# Fitting a minibinder to a PqqD family protein

A tryptophan sits on a strand of our target, a PqqD family protein from Cystobacter, offering its broad ring to any partner that can cover it. Our starting point is a minibinder of 83 residues.

Target: MSSQWRYTKTPDLRLRPLKEHGYLLVFTPSRPRLHWLNLNAWLIFELCDGKTEEQLRQAYVAAVSRKLSPEEAWSQLQAGLAQLERIDVVRKSEAKEVYI

Starting binder: MSEENKEKLRKKVRKFLEDVVEEFLKNGGGKNLKEFIEENPKNPIFALSLDEMPEYTDADWDEILDIVEEEFKEFFKELEKRQ

Co-folded model of the target and the binder:
Amino acid sequence: MSSQWRYTKTPDLRLRPLKEHGYLLVFTPSRPRLHWLNLNAWLIFELCDGKTEEQLRQAYVAAVSRKLSPEEAWSQLQAGLAQLERIDVVRKSEAKEVYI
Amino acid sequence: MSEENKEKLRKKVRKFLEDVVEEFLKNGGGKNLKEFIEENPKNPIFALSLDEMPEYTDADWDEILDIVEEEFKEFFKELEKRQ
């Protein structure tokens, strides 16, 4: 399984962890919006350090393996990445062009 | 930030949080919302966004985040008393 996309954190975010309550406040100053990430979204966000989707799948599945099956973790990861990208908290970047 | 704009921000955040709680309760989760969001990794709520903050586009975003953090902490403290 291969992916053309790598996921990184959007630059210039302002972050405020609320560890006592298990969520992260994220501010995207370019279109001023405040986002509230729950524990799962926060973990997915932290893992977005240039990993491909397959690398993210392996990391997230391992991280939540005590609570979720691999299939459940994969489903959550895909939903979380789509949501975090939609609100510009993470970004996809293209892999090198392998196709013409 | 002016005290007037700070109070407008607090009200907007509180309204947002109350709306989140109402939506959660409508969907059958009539228990501790904070625990539901924080402790159940199967929950579908990953990120929630507060839109339209044009009155707060000044460069002092740390002050905005301080106010929001305070409101979140106070709201969840109050929510525990309701449960």
């Amino acid at each position: 399984m291969s992916s053309q996309w790598r996921y990184t954190k959007t630059p210039d975010l302002r972050l405020r962890p609320l560890k006592e309550h298990g969520y992260l406040l994220v501010f995207t100053p370019s279109r001023p919006r405040l986002h509230w990430l729950n524990l799962n979204a926060w973990l997915i966000f932290e893992l977005c350090d240039g990993k491909t989707e397959e690398q993210l799948r392996q990391a997230y599945v391992a991280a939540v393996s005590r609570k979720l099956s691999p299939e459940e973790a994969w489903s959550q990861l895909q939903a979380g990445l789509a949501q975090l990208e939609r609100i510009d908290v993470v970004r996809k970047s293209e892999a090198k062009e392998v196709y013409i | 930030m002016s005290e007037e704009n700070k109070e407008k921000l607090r009200k907007k955040v509180r309204k947002f949080l109350e709306d989140v709680v109402e939506e959660f309760l409508k969907n059958g989760g009539g228990k501790n919302l904070k625990e539901f969001i924080e402790e159940n990794p199967k929950n579908p709520i990953f990120a929630l966004s507060l839109d339209e903050m044009p009155e707060y586009t000044d460069a002092d975003w740390d002050e905005i985040l301080d106010i929001v953090e305070e409101e979140f902490k106070e709201f969840f403290k109050e929510l525990e008393k309701r449960q």

That tryptophan is target W36, and all three binder helices contribute side chains around it. Nearby, the binder's D51, D62, D66 and E69 form salt bridges with target arginines. Every structure here, and every rise, fall or tie in binding, is computed rather than measured. Each trial edits the best design so far, the incumbent, and edits always name binder residues.

## The loops and the arginine patch

M53V edits a loop methionine that has no lasting contact with the target. What happens to binding in this variant? It is predicted to stay put, so the starting design remains the incumbent. Valine finds no partner either, which probably explains the tie. Elsewhere, binder L50 meets target P32, while binder D51 loses its salt bridge to target R33.

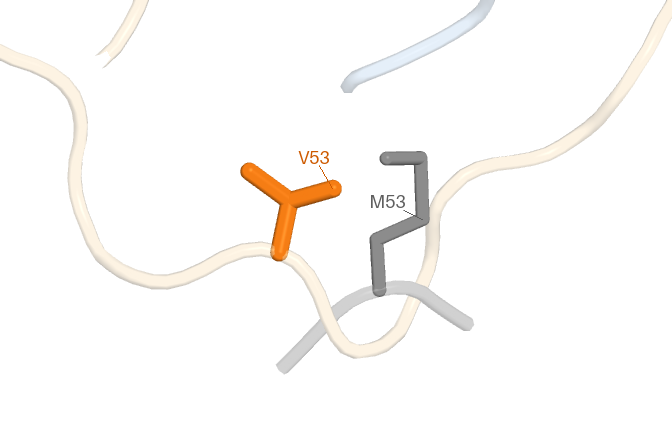
M53V, with the old side chain in gray overlaid on the new in orange; target residues, blue in close-ups, are too distant to appear here. These views use one predicted model apiece and draw its polar contacts as dashes; the discussion ignores those that don't recur across predictions.

L65N replaces a helix 3 leucine that rests against target R16. Would we expect it to raise or lower binding? Lower it, most likely, and leucine stays. The variant cannot be placed reliably on the target, so we have no new contacts to read. Arginine has a greasy stem beneath its charge, and a short, polar asparagine may cover it poorly.

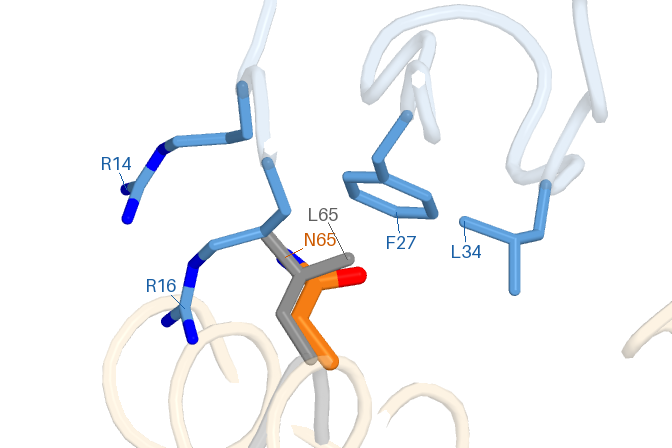
L65N beside target R14, R16, F27 and L34.

If you tried P41N, at a loop proline that only grazes target Q76, what would you anticipate? Essentially no change is predicted, and we keep proline. Asparagine lies more fully against Q76, but such a contact between polar side chains may offer little over contact with water.

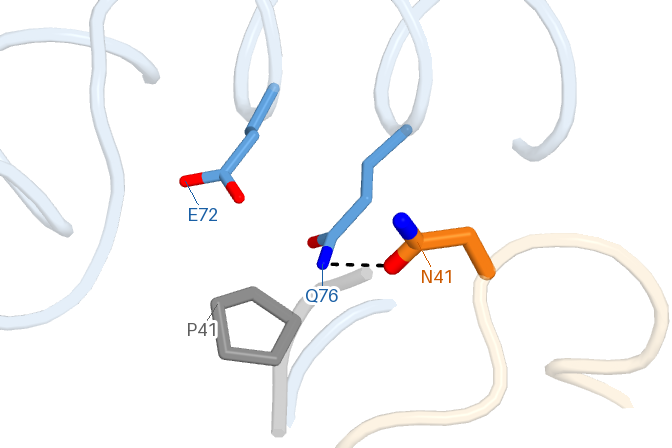
P41N, old binder overlaid on the new pose, near target E72 and Q76.

## The aromatic face and the binder's strand

On helix 2, binder I37 touches target W36 and N38; on helix 3, binder W61 leans on target F27. What happens to binding with I37L+W61R? It likely stays put in the model, and neither edit is kept. The leucine touches target Y23 and W36, the arginine lies along target F27 and P29, and binder Y56 also reaches F27. This looks like an exchange of comparable contacts.

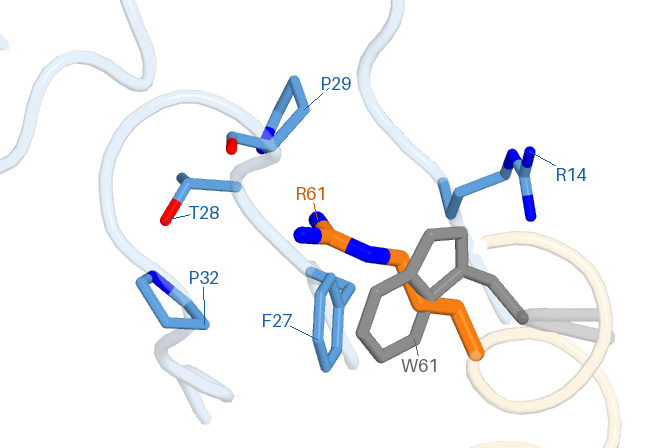
W61R among target R14, F27, P29 and P32.

E38V+L48F changes a loop glutamate lying against target Y23 and a strand leucine that brushes target L34. Relative to the incumbent, should binding rise or fall? Neither, according to the prediction, so the pair is set aside. Valine keeps the Y23 contact, while phenylalanine settles against L34 and forms a backbone hydrogen bond with it. The contacts do not explain why this closer fit earns nothing.

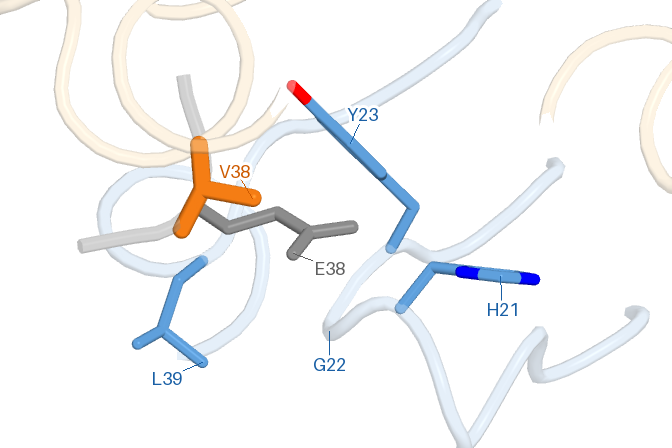
E38V near target H21, G22, Y23 and L39.

Binder F46, on the strand, skims target W36, and binder W61 still rests on target F27. What would you anticipate from F46L+W61Y? Computed binding hardly changes, and the incumbent stands. The leucine meets W36 through both side-chain contact and a backbone hydrogen bond, the tyrosine spans target R14, F27 and P29, and binder L50 reaches target P32. Both positions seem to accept a smaller side chain.

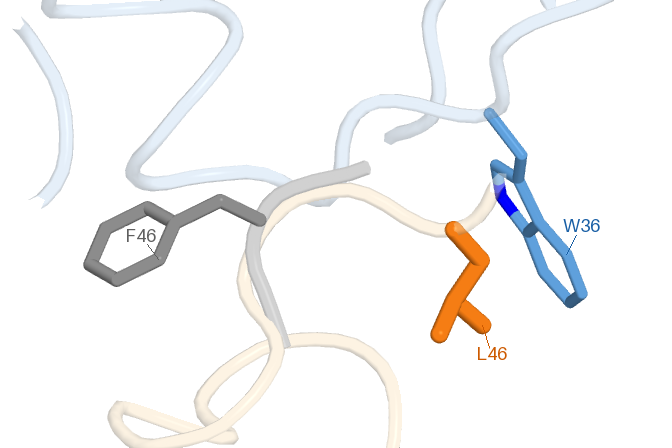
F46L beside target W36, with the old binder overlaid on the new pose.

Now combine the helix 2 edit, where isoleucine touches target W36 and N38, with the strand edit, where phenylalanine skims W36. What does I37L+F46L do to binding? It is expected to stay level, and neither edit carries forward. Each leucine repeats its earlier contacts, and binder L50 again meets target P32. These hydrophobic swaps appear roughly equivalent to what they replace.

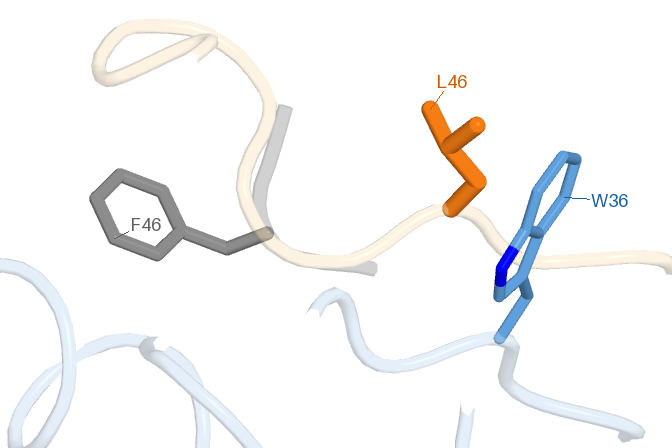
F46L from I37L+F46L, old binder superimposed, next to target W36.

## Around target H21, Y23 and W36

Binder F76, on helix 3, touches the rings of target H21, Y23 and W36. Would F76L be expected to raise or lower binding? Raise it, by a large predicted margin, and this variant becomes the incumbent.

Leucine retains only the H21 contact, but the interface shifts around it. Binder F36 gains a backbone hydrogen bond to target Y23, binder W61 reaches target R14, and binder V68 meets target W36. Binder V20 and I37 leave W36, and binder D62 loses its salt bridge to R14. Perhaps the phenylalanine crowds the target's rings, and a smaller residue lets the whole binder sit better.

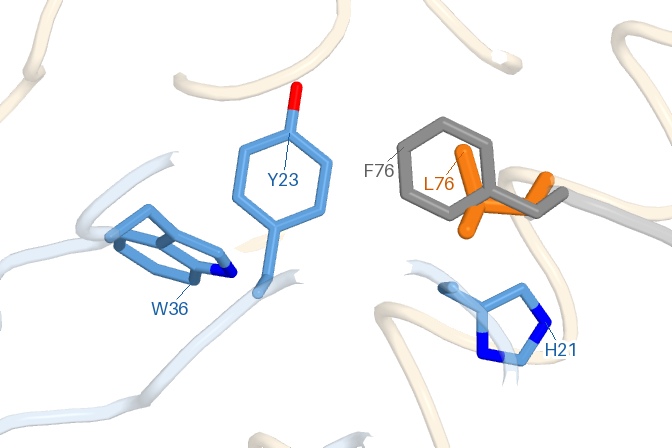
F76L with target H21, Y23 and W36.

Binder F16, on helix 1, also lies against target W36. If you tried F16K, what would you anticipate? A decline is predicted, so phenylalanine stays. Lysine holds no stable contact, binder L17 comes off W36, and the hydrogen bond from binder F36 to target Y23 disappears. A charge probably disrupts the hydrophobic cluster covering the tryptophan.

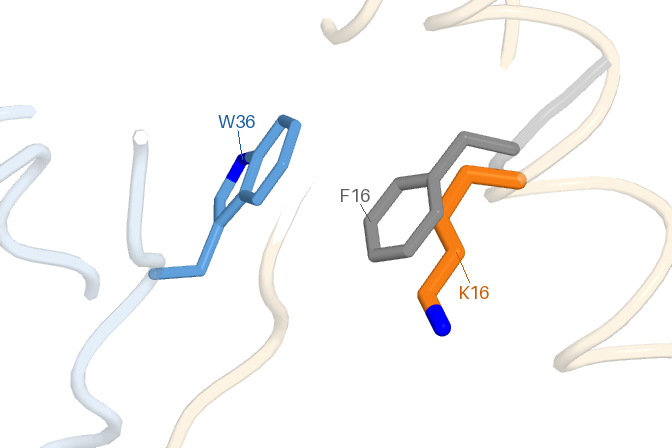
F16K and target W36.

Binder E39, in a loop, only just reaches target L39, while binder K73, on helix 3, rests on target H21. What happens with E39Q+K73M? Modelled binding stays put, and the incumbent is unchanged. Glutamine hydrogen-bonds to the backbone of target H21, G22 and L39 and touches target Y23, N38 and L39. Methionine keeps the H21 contact, and binder P41 meets target K67. The new hydrogen bonds may merely repay the cost of displacing water.

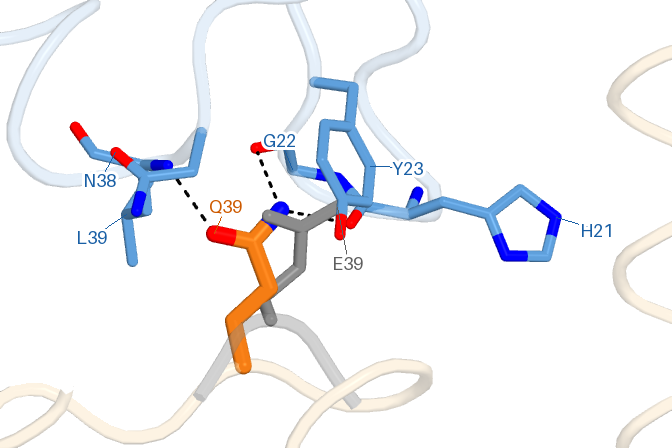
E39Q among target H21, G22, Y23, N38 and L39.

## The paired strands and the neighboring helices

In the incumbent, strand residue L48 lies against target W36. Should L48Y raise or lower binding? Neither; the prediction is about level, and leucine remains. Tyrosine touches target Y23 and W36 and pairs with the W36 backbone, while binder E39 gains a hydrogen bond to Y23 and contact with target N38. As with phenylalanine earlier, there seems to be room for a ring but no reward.

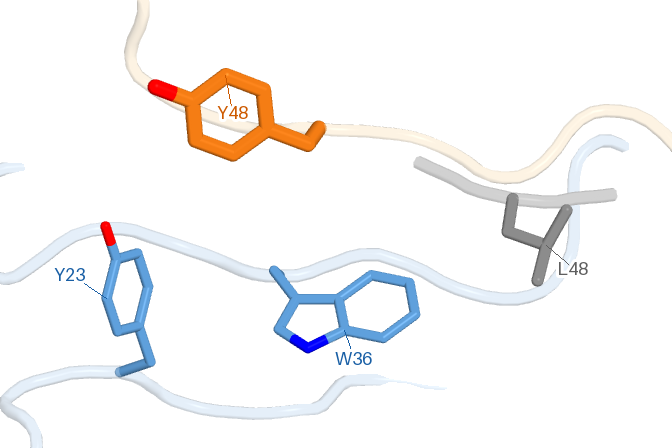
L48Y, old binder overlaid on the new pose, with target Y23 and W36.

Next door on the strand, binder A47 has no persistent target contact. What would you anticipate from A47T? An improvement in predicted binding, which gives us a new incumbent. Threonine lies against target R33 and H35 and hydrogen-bonds to H35. Binder N40 and P44 gain backbone hydrogen bonds with target N38, and binder I45 meets target L37. Threonine favors extended backbones, so it may steady the strand while its hydroxyl engages the histidine.

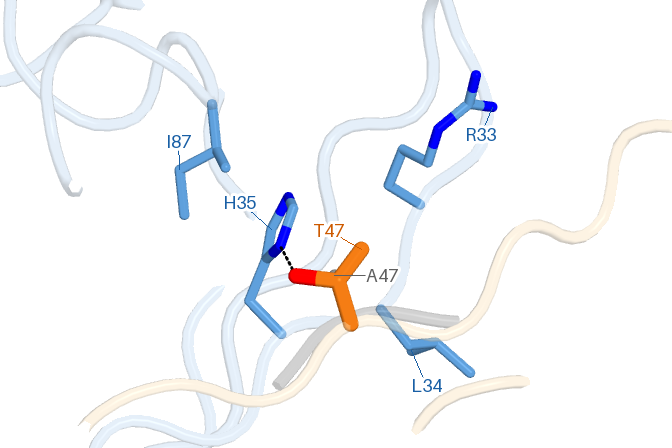
A47T near target R33, L34, H35 and I87.

Binder F36, on helix 2, makes a backbone hydrogen bond to target Y23, and binder F72, on helix 3, touches target L18, Y23 and W36. What happens to binding with F36Y+F72L? It is predicted to go down, and both phenylalanines stay.

The tyrosine has no lasting contact, and the leucine trades target Y23 for L25. Binder V20 and I37 return to target W36, and I37 replaces binder N40 in hydrogen-bonding to target N38. Binder F46 leaves Y23, and binder L50 leaves target L34. The retreat from Y23 may be the cost, but we cannot assign it to either edit alone.

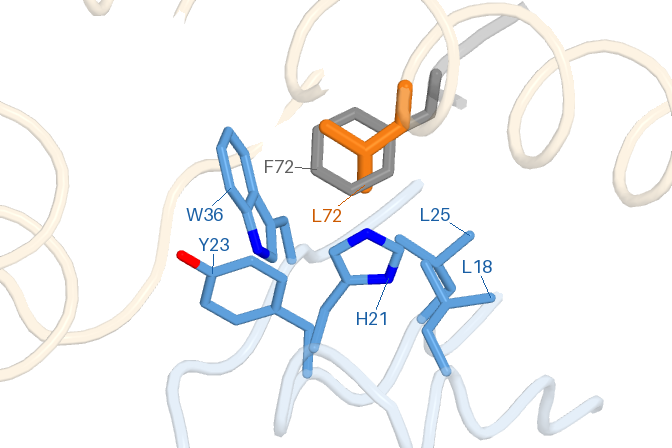
F72L among target L18, H21, Y23, L25 and W36.

T47S+D51E alters the strand threonine engaging target R33 and H35, and the loop aspartate salt-bridged to R33. Would binding be expected to rise or fall? Most likely neither, so the incumbent holds. Serine keeps the contact and hydrogen bond with H35, whereas glutamate only brushes target R31, P32 and R33. This suggests that a hydroxyl suffices at binder position 47 and, as with M53V, that the salt bridge is dispensable.

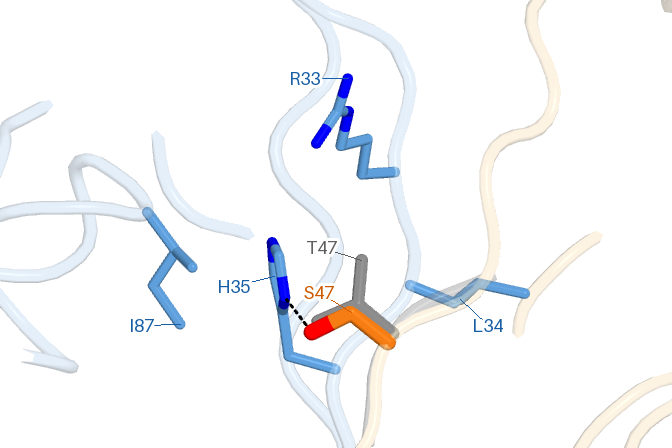
T47S beside target R33, L34, H35 and I87.

On helix 3, binder W61 covers target R14, F27 and P29, and binder V68 touches target L25, L34 and W36. If you tried W61Y+V68A, what would you anticipate? Computed binding improves, and both edits join the incumbent.

Tyrosine keeps the same partners, alanine gives up L25, and binder V13 and I64 now reach target W36 and L34, respectively. Less bulk may let the helices settle closer. It is tempting to credit alanine, since W61Y appeared in an earlier tie, but that background differed and neither edit is tested alone.

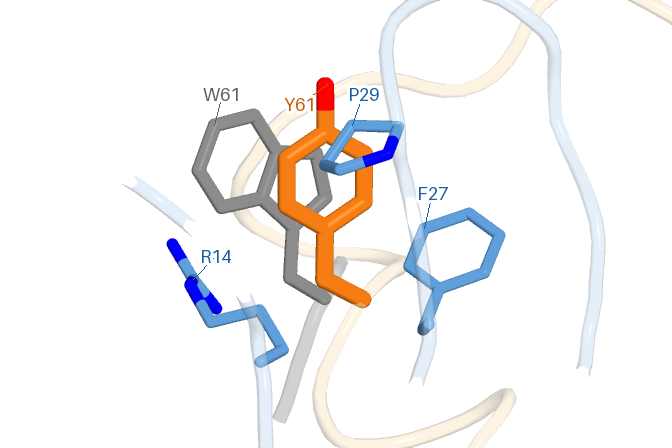
W61Y against target R14, F27 and P29.

Binder L48 now lies against target L34 and pairs with its backbone. What happens to binding in the L48V variant? It is predicted to fall steeply, so leucine is retained. The backbone hydrogen bond survives, but the side chain switches from L34 to target W36; binder L50 meets target F27, and binder F72 meets target H21. Phenylalanine and tyrosine were tolerated here in earlier incumbents, so valine may be too short, or branch too near the backbone, to fill this space.

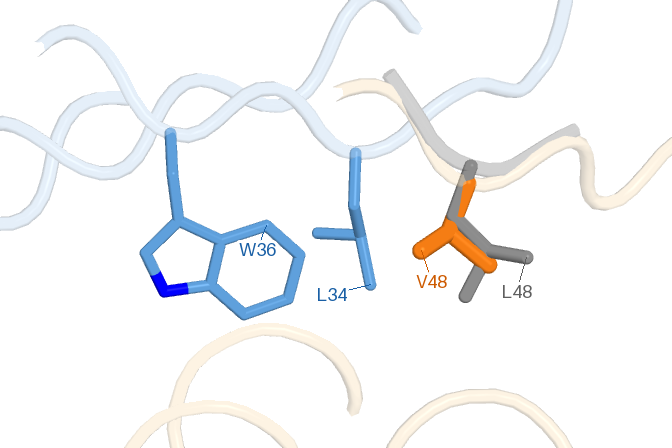
L48V with target L34 and W36.

## The whole interface

The best design carries A47T+W61Y+V68A+F76L and is predicted to bind far better than the starting binder.

Final binder: MSEENKEKLRKKVRKFLEDVVEEFLKNGGGKNLKEFIEENPKNPIFTLSLDEMPEYTDADYDEILDIAEEEFKEFLKELEKRQ

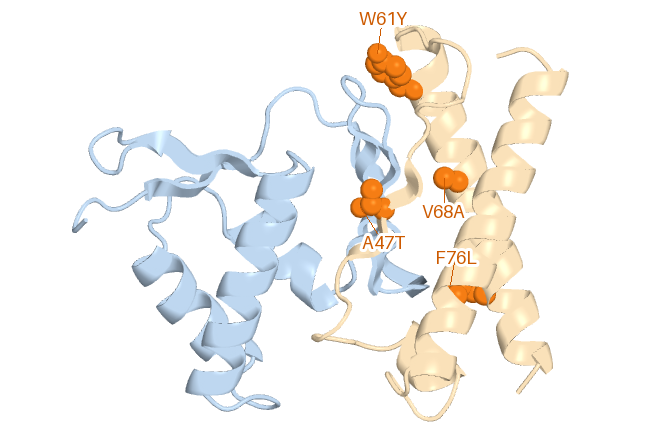
The final complex, with the target in pale blue, the binder in pale orange, and the side chains changed by A47T+W61Y+V68A+F76L as orange spheres.

So what does this target want? The predictions favor a hydrophobic cover for target W36, supplied by binder V13, F16, L17, F46, A68 and F72. They also favor a binder strand whose backbone pairs with target L34 and W36, with I45 against the hydrophobic patch around target L37 and a small hydroxyl-bearing residue at position 47 facing target H35.

Along binder helix 3, they favor leucine over phenylalanine at 76, tyrosine at 61 together with alanine at 68, and leucine at 65 against target R14 and R16. Binder D62, D66 and E69 form salt bridges with those arginines, though no trial edits them.

The predictions disfavor lysine at binder position 16, asparagine at 65, valine at 48, and the pair F36Y+F72L. Extra contacts alone often leave computed binding unchanged, so the better prospects are side chains whose size and chemistry let the strand and helices sit against the target together.